Antibody Fv design against an ASCH domain-containing protein from Vibrio cholerae

The target sequence: DLLLRGEKRASCSLEYWYSQKGELMPQVGHLQVVTNWDGKPICIIEITSVSKCQYNQVSEDFAASEGEGDKSLAWWQEAHRNFFSRECHELGIEFREDMLLVLEHFKVVYH

The starting Fv, with its heavy chain (HC) and light chain (LC) each numbered sequentially: VH: QVQLVQSGAEVKKPGASVKVSCKASGYTFDDFWIHWVRQAPGQGLEWIGKIYVYDGDTHFNQKFEDRATLTVDRSTSTVYMELSSLRSEDTAVYYCAKRDEDNRSYWGQGTTVTVSS VL: DIQMTQSPSSLSASVGDRVTITCRTSGNTRGLLAWYQQKPGKAPKLLIYNANFLADAVPSRFSGSGSGTDYTLTISSLQPEDFATYYCQHYYGNPGTFGGGTKVEIK

This is the structural model for those sequences.
């Protein structure tokens, strides 16, 4: 919903997925189909930038571009600490605040 | 090159309002916060609030919530700070500021607002 | 709102001295704290963000440390251009606030 309203224009993921689990890195210009929980397509996005930084180095501008909560960095950090801690637990690793993230920006090009 | 250019000095009477502009240039996208900070003569820095340029969402220091308004005109890349019900204690230099992803800081040149009877 | 106590309010030091400035917060700021330098008549300049990360183009003699409610700015070997006023600022939650400042003067 945030994505379709243009309020969510960025996302991030643990770099661990790409370096350790073999996932393909997002690349500028690539199109991705976004699906709902049931697997139904809801839109197509185009990646406009890809970068890396540590979780504890994320800027307030990036946090706001994700469009979540009150758009503050503090909200972003708490939400993502919780999310990445759970993800790391399921992966059998410990979350650290200096873990590398892949940051991506995108735009909706079809829905 | 990012630049923040503010409107000129203002002299106001108590009870009036002031509106200070901050025009941003040298960027190609509006994914950032603009902060407003003031400094009374001989005093420290005081955070007023911030506005997200993309959608106009705002956060304020509780001290200013009732009197401060932040707005943005995306077509002119200009952010405005309005402070109402001015008092002599509001005499200060008012700055707009931002940080980029490389964590450089950019500050406007400052706007002196003088409140006197 | 989280209150900031910055100390000392002023200090005198000589070129080459190690200078330490502290900022205490009334509640946990989770490392969302910055340090700024301000010279008379000038806008502030960012030195340290997120507690311990050096801002771009800032000399390495500046460092930040701390977590929770206690944060420190250190200048390892004071230089003539470092005589200024230093401010901490937290940005945990919506309102950001500045500490009261520390004026670093020539001894």
């Amino acid at each position: 919903d945030l994505l379709l309203r243009g309020e969510k224009r960025a996302s991030c993921s643990l770099e661990y997925w790409y370096s350790q689990k073999g996932e393909l890195m997002p690349q500028v210009g690539h199109l991705q189909v976004v699906t709902n929980w049931d697997g139904k397509p809801i839109c197509i996005i185009e990646i406009t930038s890809v970068s890396k930084c540590q979780y504890n180095q994320v800027s307030e501008d990036f946090a706001a571009s994700e469009g979540e909560g009150d758009k503050s960095l503090a909200w972003w950090q708490e939400a993502h600490r919780n999310f990445f801690s759970r993800e790391c637990h399921e992966l059998g690793i410990e979350f650290r605040e200096d873990m590398l993230l892949v940051l991506e920006h995108f735009k909706v090009v079809y829905h | 090159q990012v630049q923040l250019v503010q409107s000129g000095a203002e002299v106001k009477k108590p009870g009036a309002s002031v509106k200070v502009s901050c025009k941003a240039s040298g960027y190609t996208f509006d994914d950032f916060w603009i902060h407003w900070v003031r400094q009374a003569p001989g005093q420290g820095l005081e955070w007023i609030g911030k506005i997200y340029v993309y959608d106009g969402d705002t956060h304020f220091n509780q001290k200013f919530e009732d009197r401060a308004t932040l707005t943005v005109d995306r077509s002119t890349s200009t952010v405005y700070m309005e402070l109402s019900s001015l008092r002599s204690e509001d005499t200060a230099v008012y700055y707009c500021a931002k940080r980029d992803e490389d964590n450089r800081s950019y500050w406007g040149q400052g706007t002196t607002v003088t409140v006197s009877s | 709102d989280i209150q900031m106590t910055q100390s000392p309010s002023s200090l005198s030091a000589s070129v080459g001295d190690r200078v330490t400035i502290t900022c205490r917060t009334s509640g946990n700021t989770r490392g969302l704290l910055a340090w700024y330098q301000q010279k008379p008549g000038k806008a502030p300049k960012l030195l340290i963000y997120n507690a311990n990360f050096l801002a771009d183009a800032v000399p390495s003699r500046f460092s930040g440390s701390g977590s929770g409610t206690d944060y420190t700015l250190t200048i390892s070997s004071l230089q003539p251009e470092d005589f200024a006023t230093y401010y901490c600022q937290h940005y945990y939650g919506n309102p950001g606030t500045f500490g009261g400042g520390t004026k670093v003067e020539i001894k």

All structures and binding effects described here are predicted by computation, and none has been measured.

Round 1. We begin with HC F32Y, HC Y52W and LC N52K, and predicted affinity rises. In CDR-H2, HC Y52 hydrogen-bonds to target R9 and the backbone of S65, and rests against A64 and K71. Tryptophan gives up those bonds and lies across target D61, A64 and S65, a helical surface that may suit its broader ring, while HC Y54 takes over bonding to R9. HC 32 only grazes target D61 with either side chain, and LC 52 makes no lasting contact. Tryptophan is the likeliest contributor, but the edits arrive together, and all three enter the incumbent, our best design so far.

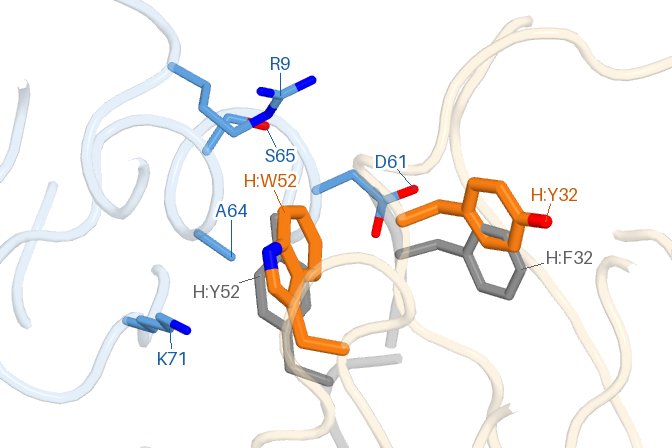
HC Y52W and HC F32Y near target R9, D61, A64, S65 and K71, with old side chains gray, new ones orange and target residues blue. Only one of the repeated predictions is pictured each time, with dashes for its possible hydrogen bonds; the description keeps to bonds found in a majority of the models.

Round 2. HC D57S leaves predicted binding about the same. The aspartate forms a salt bridge with target K71, which serine hardly reaches. Elsewhere, HC W52 settles against K71, and HC W33 and H35 gain hydrogen bonds to target E60. The bridge therefore looks dispensable, perhaps because HC D55 also pairs with that lysine. The incumbent stays.

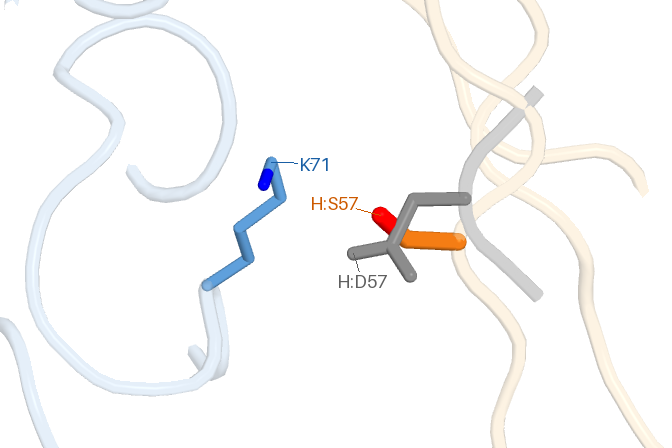
HC D57S beside target K71.

Round 3. With HC Y54D, LC F53L and LC N94S, the design ranks far lower. In the incumbent, HC Y54 leans on target R9 and hydrogen-bonds to it, LC F53 covers target N56 and Q57, and LC N94 bonds to the backbone of target D70. The variant cannot be placed reliably, so its contacts are unknown. Shrinking side chains at three separate anchors may be too much, even though aspartate could in principle pair with arginine. We keep none of them.

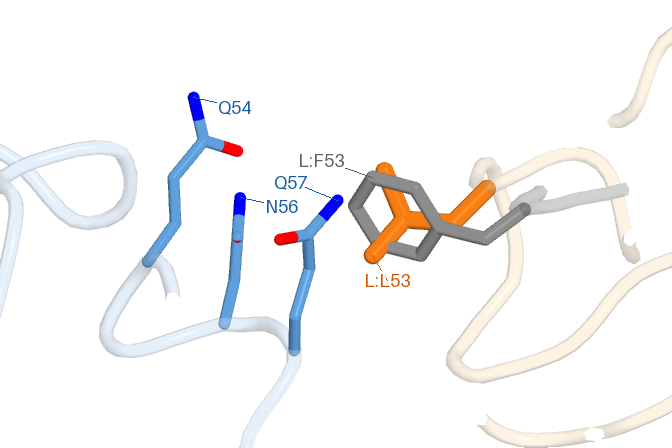
LC F53L near target Q54, N56 and Q57.

Round 4. Next come HC W52F, HC R99E and LC R30N, and predicted affinity falls steeply. Again the modelled complex is too uncertain to read. Phenylalanine offers less surface than HC W52 lays over target D61, A64 and S65. HC R99, in CDR-H3, forms a salt bridge with target E60 at this stage, so glutamate could turn attraction into repulsion. Removing LC R30 from beside the like-charged target R81 would seem harmless, but the effects cannot be separated, and all are dropped.

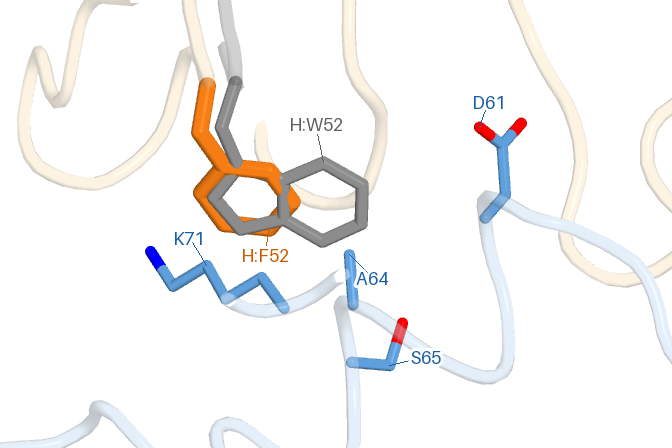
HC W52F laid onto the earlier design's pose, with target D61, A64, S65 and K71.

Round 5. The combination of HC W33R, LC F53Y and LC G93T is expected to hurt badly. HC W33, in CDR-H1, nestles among target E60, D61, A64 and K71, and its backbone bonds to D61. Arginine might suit the acids, but it lacks the broad ring and could repel the lysine. The other edits add a hydroxyl near target N56 and Q57 and a branched side chain near target S72 and A74. With no trustworthy pose, the lost tryptophan is only a suspect, and the incumbent stands.

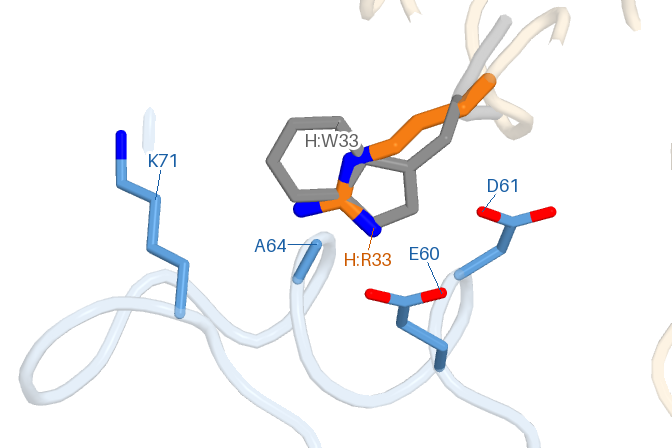
HC W33R among target E60, D61, A64 and K71.

Round 6. LC G93P, on its own, makes predicted binding much weaker. The glycine in CDR-L3 merely brushes target S72 and A74, and proline holds no contact at all. Farther away, hydrogen bonds disappear between HC Y54 and target R9 and between LC Y49 and target Q57. The loop may need a backbone shape that glycine permits, which would also fit the result with threonine in round 5. Glycine stays.

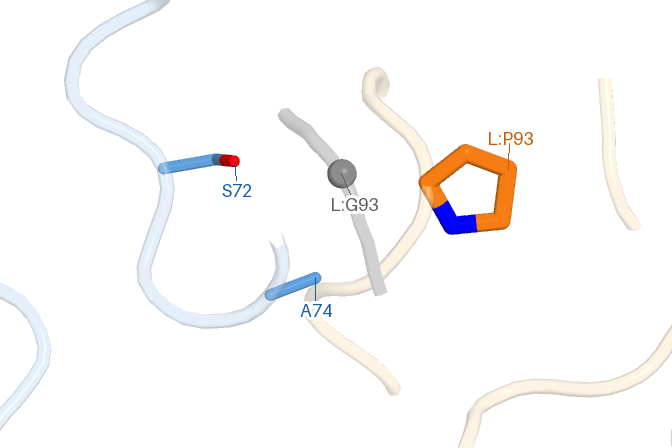
LC G93P near target S72 and A74.

Round 7. We try LC A55G, and the design ranks higher. Neither alanine nor glycine at this CDR-L2 position keeps in touch with the target, so the contacts do not explain the gain. Extra loop flexibility is one possibility. The edit joins the incumbent.

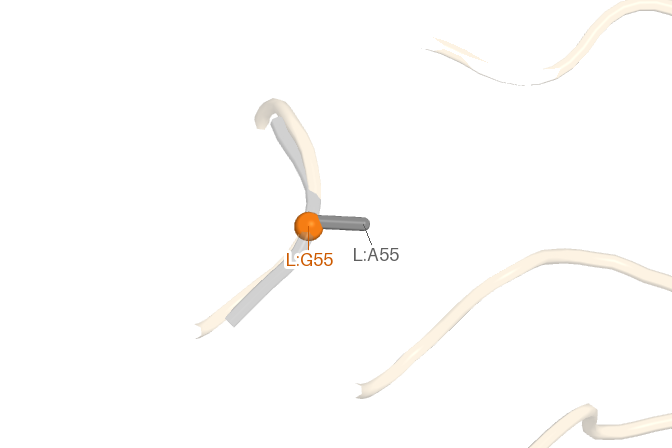
LC A55G, with no target residue close enough to draw.

Round 8. HC D57E, LC P95T and LC G96R together are expected to help. The longer acid at HC 57 lies along target K71 and forms a salt bridge, just as aspartate does, and LC 95 stays off the target. The clear novelty is LC R96, which reaches target E60 for a salt bridge that glycine cannot make. Since HC K50 also pairs with E60, that acid now has positive partners from both chains. This plausibly explains the gain, though arginine is not tested alone. We carry all three forward.

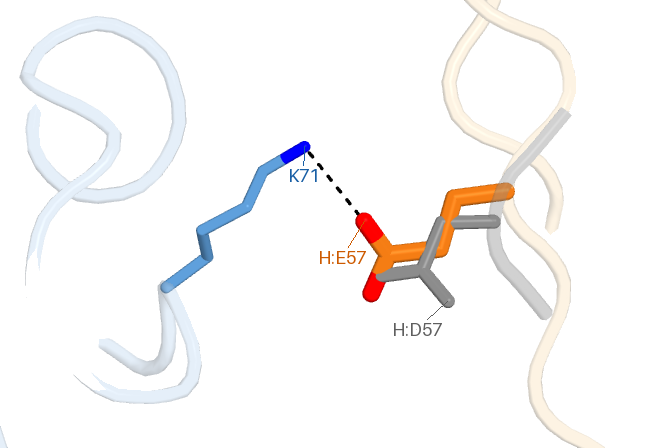
HC D57E beside target K71.

Round 9. Predicted affinity falls sharply with HC D31L, LC N94G and LC R96A. Each removes a polar interaction. Leucine at HC 31 loses the salt bridge to target R9 and only skims the surface, glycine at LC 94 loses the bond to the backbone of target D70, and alanine at LC 96 no longer reaches target E60. HC D30 steps in to pair with R9, apparently without making up the difference. The incumbent is unchanged.

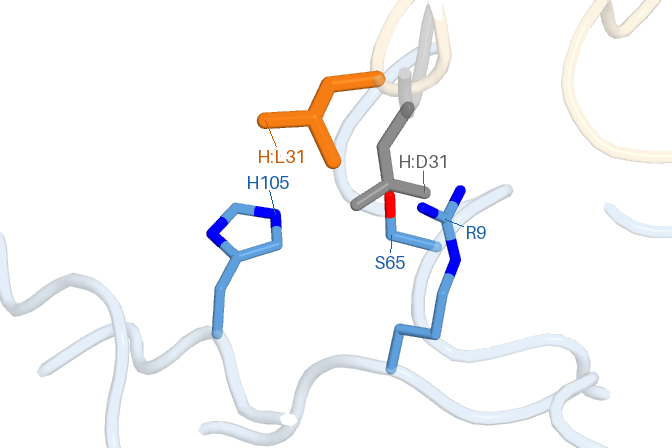
HC D31L near target R9, S65 and H105.

Round 10. Now we make HC R99Y, LC L33V and LC R96P, and the result ranks far lower. In this incumbent HC R99 only grazes target D61, as does the tyrosine, and LC 33 is out of contact either way. Proline at LC 96 removes the salt bridge to target E60 and may also constrain CDR-L3. As in round 9, losing that arginine accompanies a large drop, though again with other edits. We discard the set.

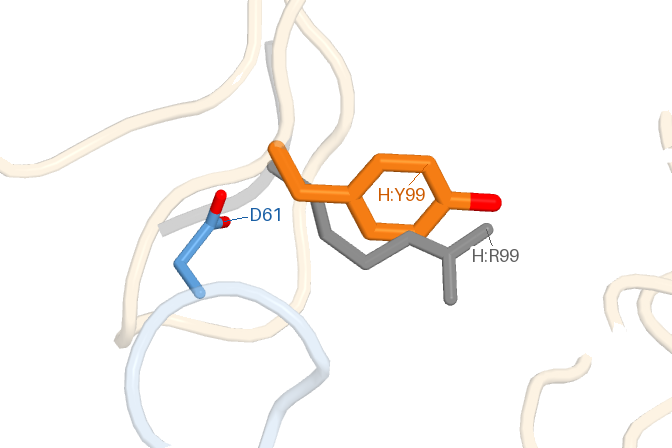
HC R99Y near target D61.

Round 11. For LC Y49N, LC N50I and LC F53Y, predicted binding is weaker. LC Y49, a framework residue, rests on target Q57 and hydrogen-bonds to it, whereas the shorter asparagine loses touch. Isoleucine at LC 50 meets Q57 but cannot keep asparagine's bond to the backbone of target N56. Tyrosine at LC 53 adds its own bond to N56 and stays against Q57. This polar loop seems to prefer the original arrangement, which we retain.

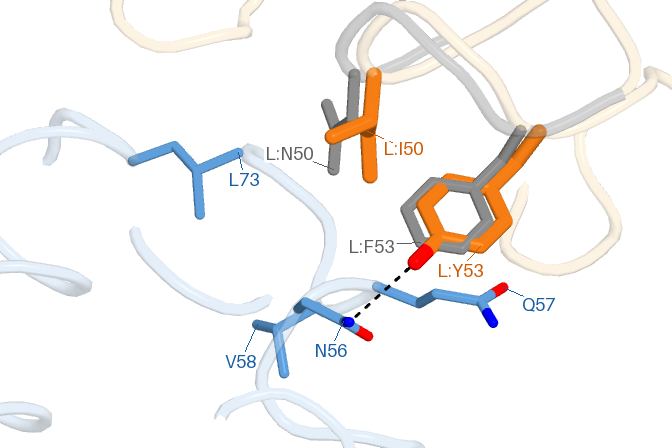
LC N50I and LC F53Y near target N56, Q57, V58 and L73.

Round 12. HC R99Y by itself leaves predicted affinity essentially level. Both side chains make only glancing contact with target D61. This points to the LC edits as the cause of the drop in round 10. The hydrogen bond from HC Y54 to target R9 also vanishes here, as Y54 bonds to the backbone of target G6 instead, so its loss alone is a poor explanation for other drops. The incumbent keeps arginine.

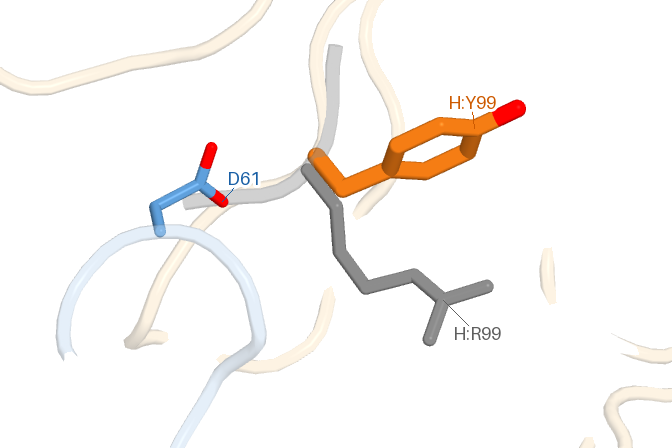
HC R99Y, as a single edit, beside target D61.

Round 13. Together, HC Y32K, HC Y54L and LC F53N are expected to hurt. Lysine at HC 32 gets no real hold on target D61, despite the opposite charge. Leucine at HC 54 still lies against target R9 but cannot hydrogen-bond to it. Asparagine at LC 53 trades the ring's cover of target N56 and Q57 for a bond to the N56 backbone. As in round 3, losing the aromatic surfaces may be the cost, and we keep the incumbent.

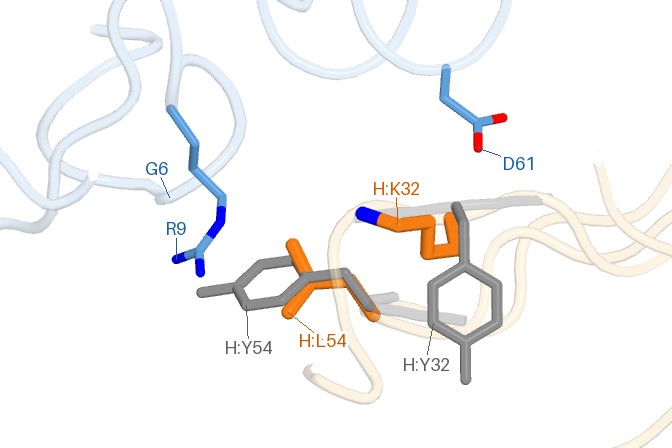
HC Y54L and HC Y32K near target G6, R9 and D61.

Round 14. With LC T29V, the ranking hardly moves. Valine resembles threonine in size and branching, and neither holds a target contact from this spot in CDR-L1. The edit is not adopted.

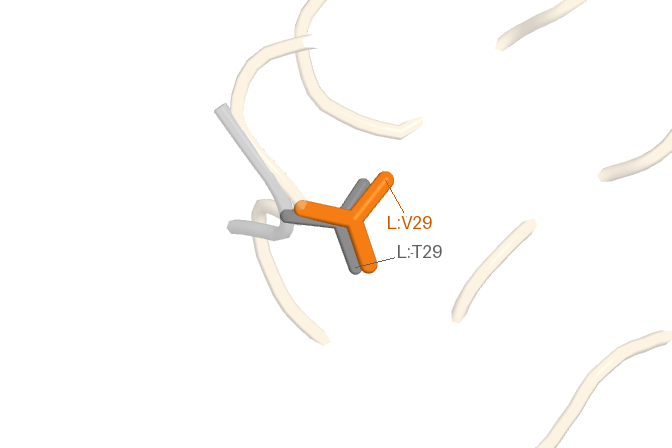
LC T29V, with no target residue within drawing range.

Round 15. HC D31N, HC W52M and HC E57Y give much weaker predicted binding. Asparagine at HC 31 leaves target R9 for S65, giving up the salt bridge. Methionine at HC 52 just reaches target A64, where tryptophan spans D61, A64 and S65. Tyrosine at HC 57 still lies along target K71, but without a charge. Since round 2 tolerates an uncharged residue there, the other two edits are the stronger suspects. None is kept.

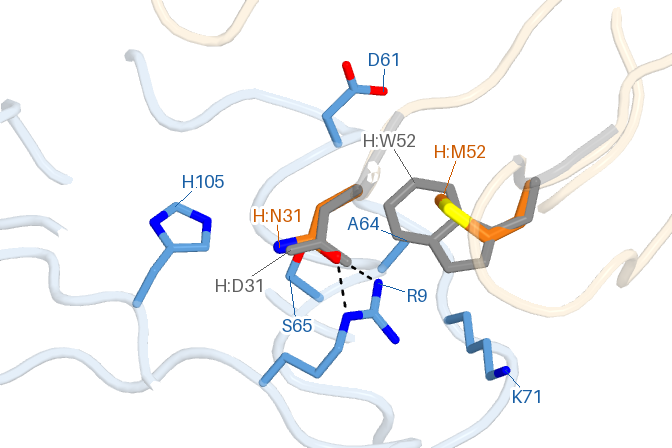
HC D31N and HC W52M near target R9, D61, A64, S65, K71 and H105.

Round 16. LC Y92L ranks about level with the incumbent. The tyrosine in CDR-L3 sits against target A74, while leucine scarcely meets it, so this contact appears to contribute little. Tyrosine stays.

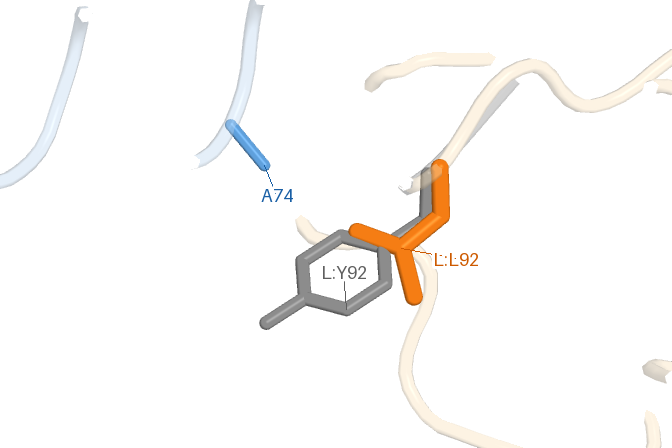
LC Y92L beside target A74.

The best design overall is the incumbent from round 8, carrying HC F32Y, Y52W and D57E with LC N52K, A55G, P95T and G96R. It ranks far higher than the start, and its interface is modelled with confidence.

Its sequence: VH: QVQLVQSGAEVKKPGASVKVSCKASGYTFDDYWIHWVRQAPGQGLEWIGKIWVYDGETHFNQKFEDRATLTVDRSTSTVYMELSSLRSEDTAVYYCAKRDEDNRSYWGQGTTVTVSS VL: DIQMTQSPSSLSASVGDRVTITCRTSGNTRGLLAWYQQKPGKAPKLLIYNAKFLGDAVPSRFSGSGSGTDYTLTISSLQPEDFATYYCQHYYGNTRTFGGGTKVEIK

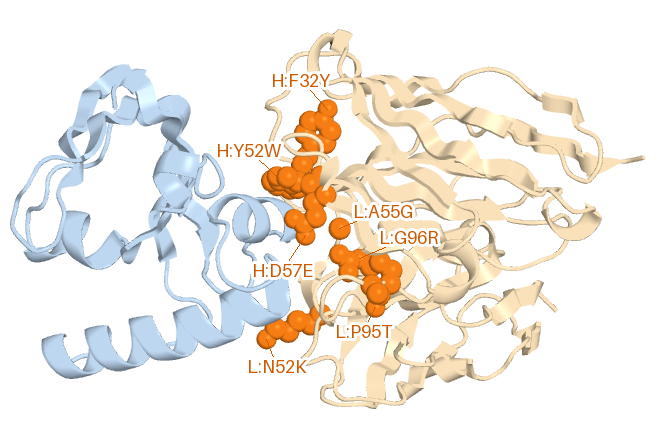
The final complex, with the target pale blue, the binder pale orange and side chains that differ from the start as orange spheres.

What does this target want from a binder? The predictions favor broad aromatic side chains against the helical stretch around target D61, A64 and S65, supplied by HC W33 and W52. Around these, they favor matched charges: HC K50 and LC R96 for target E60, HC D31 for target R9 with the ring of HC Y54 alongside, and HC D55 for target K71, where a further acid at HC 57 looks optional.

At the target's N56 and Q57 loop, the favored arrangement is aromatic residues at LC 49 and 53 with a hydrogen-bonding asparagine at LC 50. LC N94 bonds to the backbone of target D70, and glycine is preferred at LC 55 and 93. HC E101 against target F62 and H105, HC N103 at the Q57 backbone, LC L32 against target L73 and A74, and LC R30 paired with target E78 round out the interface, though none is tested alone.

The predictions argue against shrinking the aromatic anchors, neutralizing HC D31 or LC R96, and placing proline at LC 93. Of these, only the proline is isolated, and the rest are inferred from combined edits. LC 29, LC 92 and HC 99 tolerate the single substitutions tried, with no predicted gain.